Ranking minibinder variants against an Activator of Hsp90 ATPase homologue

The target is the Activator of Hsp90 ATPase homologue 1/2-like C-terminal domain-containing protein.

Target sequence: MNFEKITIEAAVNASPQKVWDYYTQPKHITQWNFADPSWCCPSAENDLRVGGKYSARMEAKDGSFGFDFEALYDELESPHKMVYSLTDGRKVDITFKETESGTQIIIVFDAETENPIEMQKDGWQAILNNFKKYVEAG

Starting binder sequence: MSFEEMKEILKESLERVKDRIPSQVADFMKKELNDPGLTPGQLYALIFLFDVALRGSLKNIRER

Predicted complex (target, then binder):
Amino acid sequence: MNFEKITIEAAVNASPQKVWDYYTQPKHITQWNFADPSWCCPSAENDLRVGGKYSARMEAKDGSFGFDFEALYDELESPHKMVYSLTDGRKVDITFKETESGTQIIIVFDAETENPIEMQKDGWQAILNNFKKYVEAG
Amino acid sequence: MSFEEMKEILKESLERVKDRIPSQVADFMKKELNDPGLTPGQLYALIFLFDVALRGSLKNIRER
């Protein structure tokens, strides 16, 4: 069974090492890991090794809703590549490619089956755009 | 695709899967999607929530 793959991208004006550090360190993750300012990420834990667990707490700022997002690392090649699996086995593949102006981030993941592809891209892209904004401000 | 089109599509998708995701998620999303104050950015957050909830990636869900 082949699921359709979704690719999202961002060009970030920072080195791959800075992008990697900001993407993986909990003190940074809590600043960008939400799609909209009506949400926040109050805490994160990141055991950055193959087989290690990533966990981020996600909450609506009005206190109405919250959950933990979790993943396990399948592959890590600092500062250029990671692959992690969600709890259902779905993979997310992230490449940090050095460019003349900084880093091109490329994320490839399996689509879910209910919504149009372009819609699904918008949801995931919103978080990646927030990450870009945060890294470039720091 | 417009904000209104995406919102209506997500409402329809939610109705199709509401029995396959945690009821707290379905209830929260239904409330948010029917709020006349919903913004495009909030909709993107709900699209993401739908995705990860459908695939079972959520834990320790809390309503208030």

All structures and binding outcomes here are computed predictions, and none has been measured.

1. S13N/L58Y/R64E is disfavored by the calculation, so the starting design remains the template, the best design so far. Binder Asn13 keeps the hydrogen bond to target Asn115 and takes over binder Arg16's bond to the target's Glu114 backbone. Binder Tyr58 still meets target Phe67, but Glu64, at the binder's C-terminus, loses its backbone pairing with target Ser64. A looser tail may contribute, though no mutation is isolated.

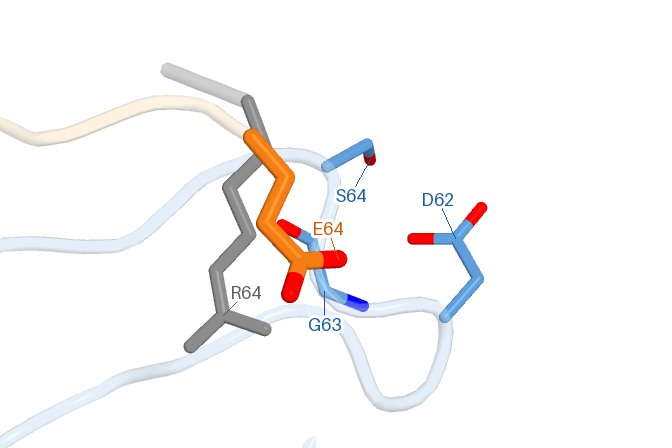
R64E near target Asp62, Gly63 and Ser64, with the old side chain gray, the new one orange and target residues blue. The close-ups each come from a single predicted structure, whose polar contacts are dashed; only those that persist from model to model count as bonds in the text.

2. Y44N makes no appreciable difference and is not kept. On the binder's third helix, asparagine lies against target Asp122 and Ala126 as tyrosine does, suggesting that this helical surface has little need for an aromatic ring.

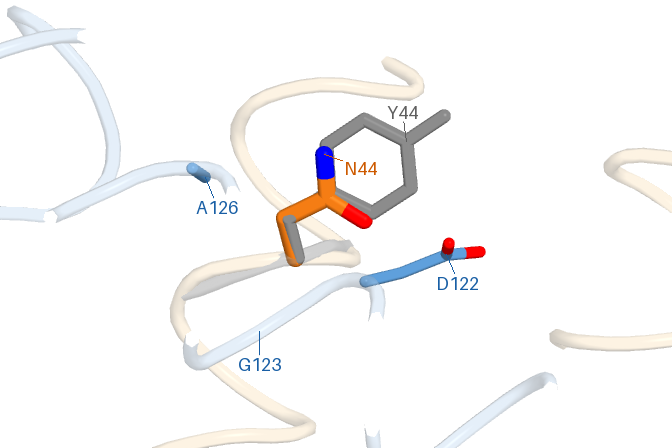
Y44N beside target Asp122, Gly123 and Ala126.

3. F50D is disfavored. In the template, this third-helix phenylalanine rests against target Glu112 and Glu114. Aspartate gains a hydrogen bond to target Asn115 but puts a negative charge beside Glu112. Repulsion from the acidic loop and the loss of the ring's packing probably outweigh the new bond.

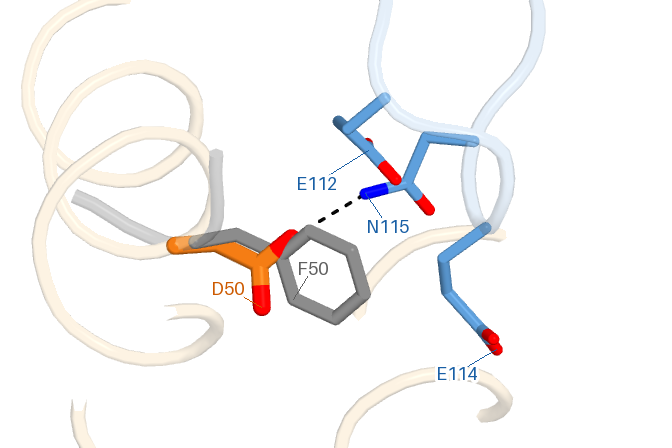
F50D with target Glu112, Glu114 and Asn115.

4. I9M/A45D/L58K comes out level with the template, which stays. Binder Asp45 keeps alanine's contact with target Trp39 and adds hydrogen bonds to the target backbone at Ala35 and Asp36. However, binder Met9 loses target Met119, and Lys58 leaves target Phe67 without finding a steady partner. Polar gains and hydrophobic losses may cancel.

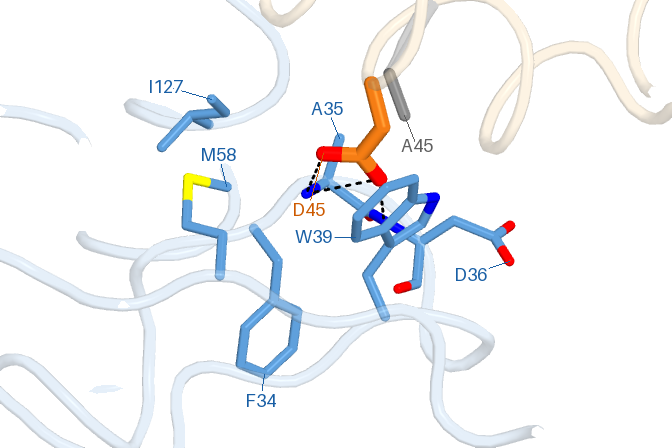
A45D among target Phe34, Ala35, Asp36 and Trp39.

5. With L49M/V52L, the calculation shows no preference, and the template stands. Both third-helix side chains reach further across the target's aromatics: Met49 adds target Trp39, and Leu52 adds target Phe67. Elsewhere, the salt bridge from binder Lys59 to target Glu70 disappears, perhaps offsetting the extra packing.

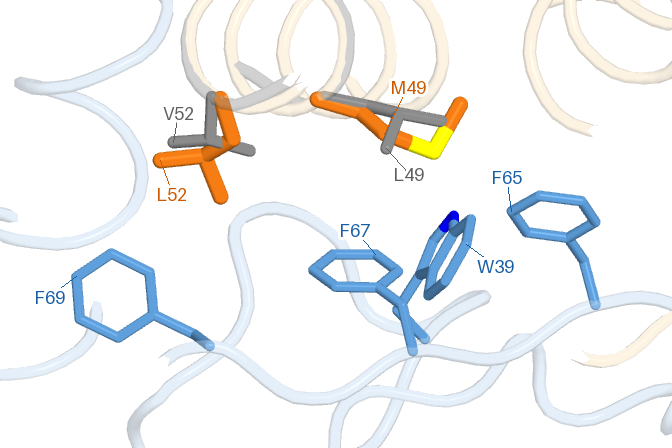
L49M/V52L against target Trp39, Phe65, Phe67 and Phe69.

6. M1F/R55Y is neither favored nor disfavored, and is set aside. At the end of the binder's third helix, Tyr55 gives up arginine's salt bridge with target Asp88, but removes a positive charge beside target Arg90 and hydrogen-bonds to target Thr113. That may be an even trade. Binder Phe1 retains target Pro116 while losing Met119.

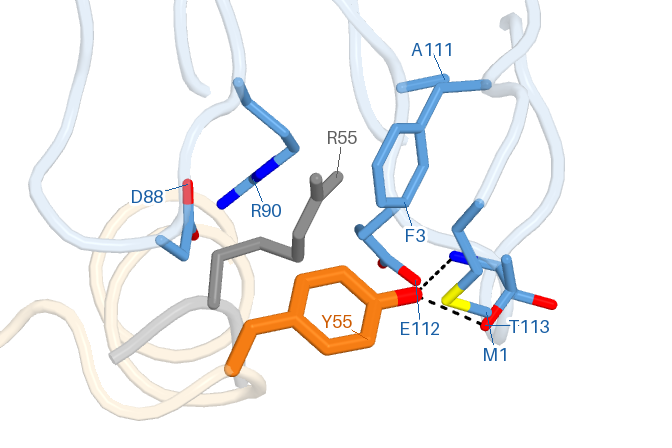
R55Y surrounded by target Phe3, Asp88, Arg90, Glu112 and Thr113.

7. Y44A leaves the ranking essentially unchanged, and the template keeps its tyrosine. Alanine only grazes target Asp122 and Ala126, so the ring's contacts there appear to be worth little.

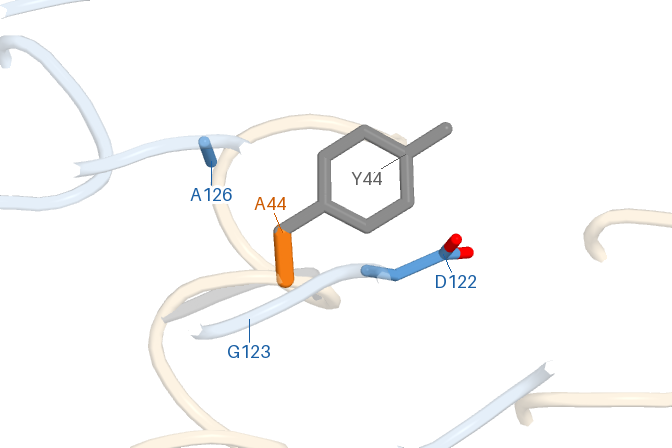
Y44A facing target Asp122, Gly123 and Ala126.

8. F48W is favored by the calculation and becomes the template. From the binder's third helix, phenylalanine contacts target Met58, Trp124 and Ile127. Tryptophan keeps Met58 and Ile127 and reaches target Phe67 and Phe69, though it loses Trp124 in this model. The larger indole probably fills this hydrophobic pocket more completely, and as the only mutation it earns the credit.

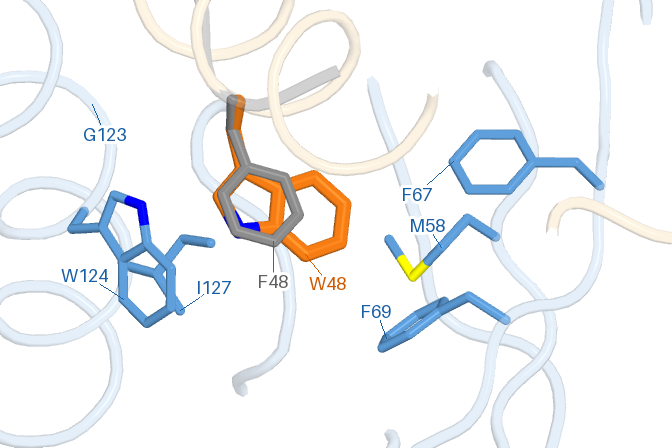
F48W among target Met58, Phe67, Phe69, Trp124 and Ile127.

9. I9Y/G41H ranks alongside the new template and is not carried forward. On the binder's first helix, Tyr9 covers target Pro116 and Met119 just as isoleucine does. Binder His41 leans on target Asp36, which glycine hardly reaches. Both sites seem to accept extra bulk without rewarding it.

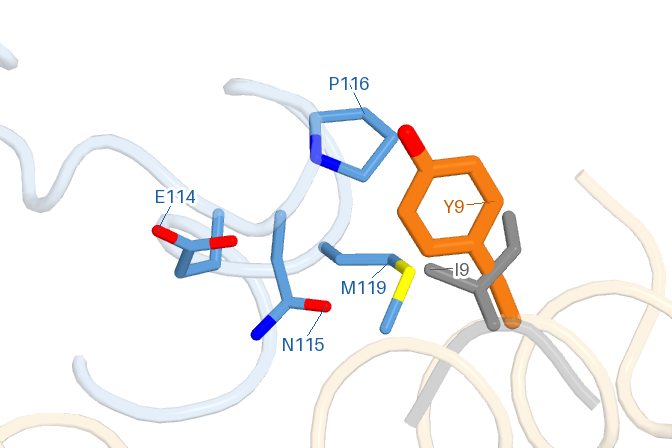
I9Y near target Pro116 and Met119.

10. For I47F/W48F/E63V, the calculation favors the template over the candidate. Binder Phe47 adds target Asn115 to its contact with Met119, and binder Val63 settles against target Phe65. Returning position 48 to phenylalanine gives up target Met58, Phe67 and Phe69. Given candidate 8, that reversal is the likeliest cause, although the other mutations may contribute.

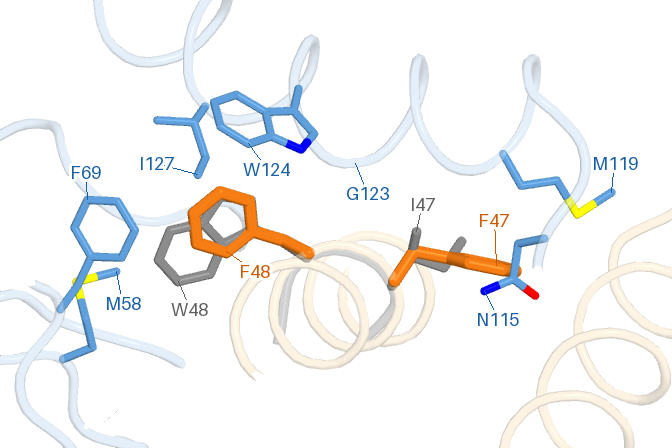
I47F/W48F with target Met58, Phe69, Asn115, Met119, Trp124 and Ile127.

11. D51L/L54E/I61W is neutral overall, leaving the template in place. Binder Leu51 exchanges a salt bridge to target Arg90 and a hydrogen bond to target Trp124 for packing that extends to target Phe109 and Ala111. Binder Glu54 hydrogen-bonds to target Thr113 but approaches the like charges of Glu112 and Glu114, while binder Trp61 stays on target Phe65. Opposing effects could be hidden here.

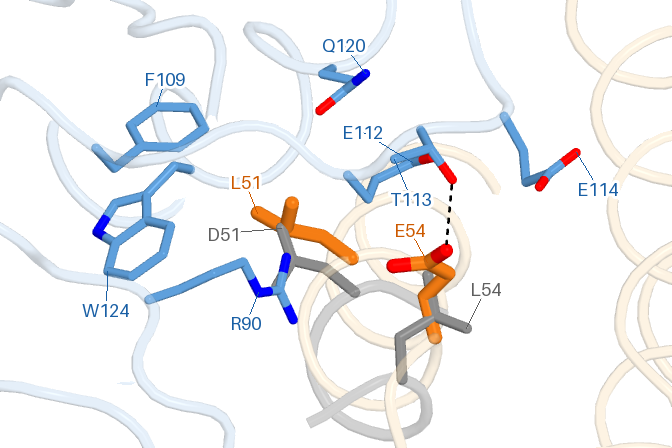
D51L/L54E beside target Arg90, Phe109, Glu112, Thr113, Glu114 and Trp124.

12. Y44L/F50H/L58V produces no clear shift and is not adopted. Binder Leu44 and Val58 keep their predecessors' partners, while His50 replaces phenylalanine's packing with hydrogen bonds to target Glu112 and Asn115. Compared with F50D, this suggests that the acidic loop tolerates a polar neighbor more readily than a negative one.

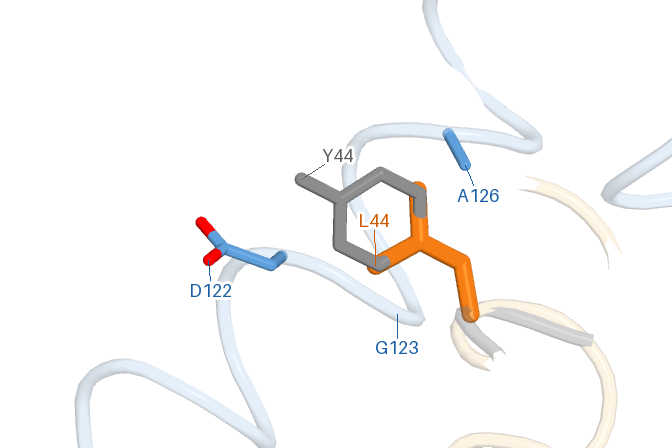
Y44L alongside target Asp122, Gly123 and Ala126.

13. F28A/E63A/R64L is disfavored relative to the template. On the binder's second helix, Phe28 spans target Trp39 and Phe65, whereas alanine reaches only Phe65. In the binder's tail, position 63 remains in glancing contact, and Leu64 adds target Glu59 and Phe65. Losing the aromatic bridge is a plausible cost, but F28A is not tested alone.

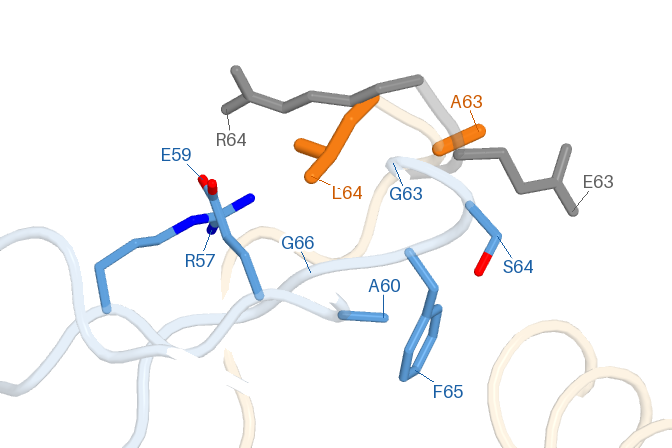
E63A/R64L near target Glu59, Gly63, Ser64 and Phe65.

14. Y44N/L58V/E63V is favored, and all three mutations enter the template. Binder Asn44 touches target Asp122, Val58 stays on target Phe67, and Val63 rests on target Phe65, which glutamate only brushes. A nonpolar side chain should suit that ring. Still, each mutation has already appeared in a neutral or disfavored candidate, so the gain can be assigned only to the combination on this template.

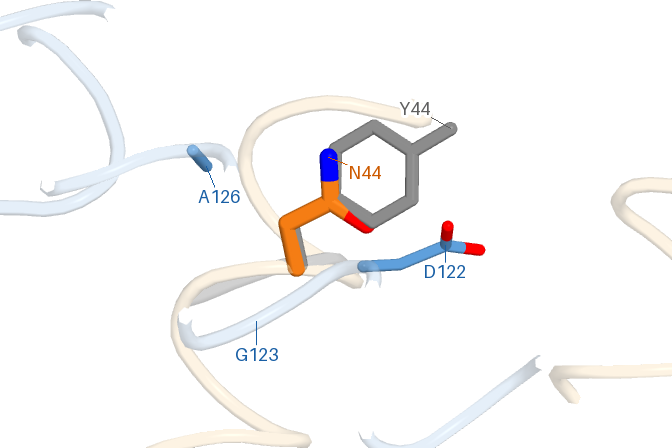
Y44N opposite target Asp122, Gly123 and Ala126.

15. K7R/R55A is favored by the calculation and replaces the template. Binder position 7 has no stable target contact before or after. Binder Ala55 loses the salt bridge to target Asp88 but keeps the backbone hydrogen bond to it, along with contact to target Leu86, and no longer holds a positive charge near target Arg90. Relief of that repulsion may help, although Tyr55 also removed the charge without a net gain. Small size could matter too, and K7R cannot be excluded.

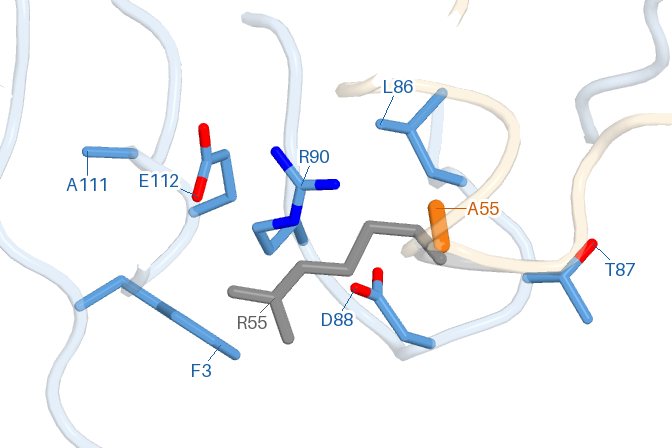
R55A with target Leu86, Thr87, Asp88 and Arg90.

16. R20N/D51N/K59G ends up about even with the template, which is retained. Binder Asn20 loses the salt bridge to target Glu114, and Asn51 replaces the one to target Arg90 with hydrogen bonds to Arg90 and Gln120. Binder Gly59 loses contact with target Glu70 but preserves backbone pairing with target Asp68. Neither salt bridge appears indispensable in this combination.

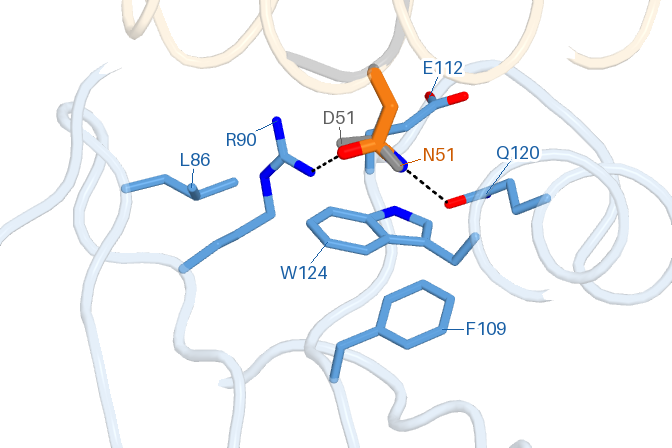
D51N among target Arg90, Glu112, Gln120 and Trp124.

The best design overall is candidate 15, carrying K7R/Y44N/F48W/R55A/L58V/E63V. The calculation favors it over the start by a wide margin, and its interface is predicted with confidence.

Final binder sequence: MSFEEMREILKESLERVKDRIPSQVADFMKKELNDPGLTPGQLNALIWLFDVALAGSVKNIRVR

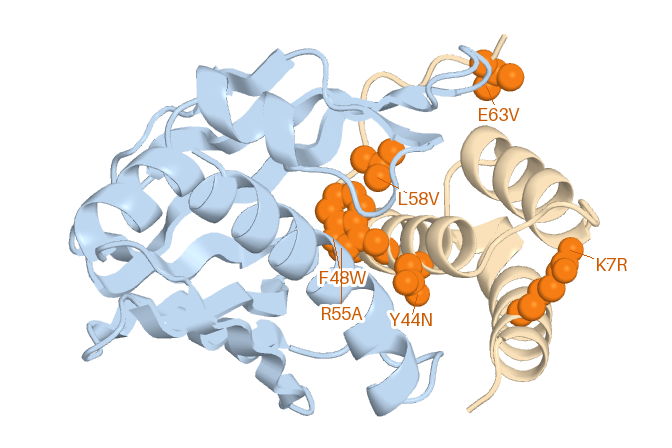
The final complex, with the target pale blue, the binder pale orange and side chains that differ from the start as orange spheres.

The predictions favor a binder anchored by its third helix, with tryptophan at position 48 among target Phe67, Phe69, Trp124 and Ile127. This is the best-supported gain. Around it, the favored design keeps binder Phe28 across target Trp39 and Phe65, and hydrophobic residues at binder positions 6, 9, 10 and 47 around target Met119. The binder's tail pairs its backbone with the target's from Ser64 to Glu70, laying nonpolar side chains at 58, 61 and 63 on target Phe67 and Phe65.

Valines at binder positions 58 and 63, asparagine at 44 and alanine at 55 are favored, but only as parts of combinations. Position 44 otherwise accepts large or small side chains. Binder Asp51 complements target Arg90, although candidates with leucine or asparagine there hold level.

The predictions argue most directly against aspartate at binder position 50, beside target Glu112, and against shrinking Trp48 to phenylalanine. More tentatively, they argue against removing the ring at 28 or placing glutamate at 64. Extra contacts alone are a poor guide, since several candidates add them without any gain in predicted binding.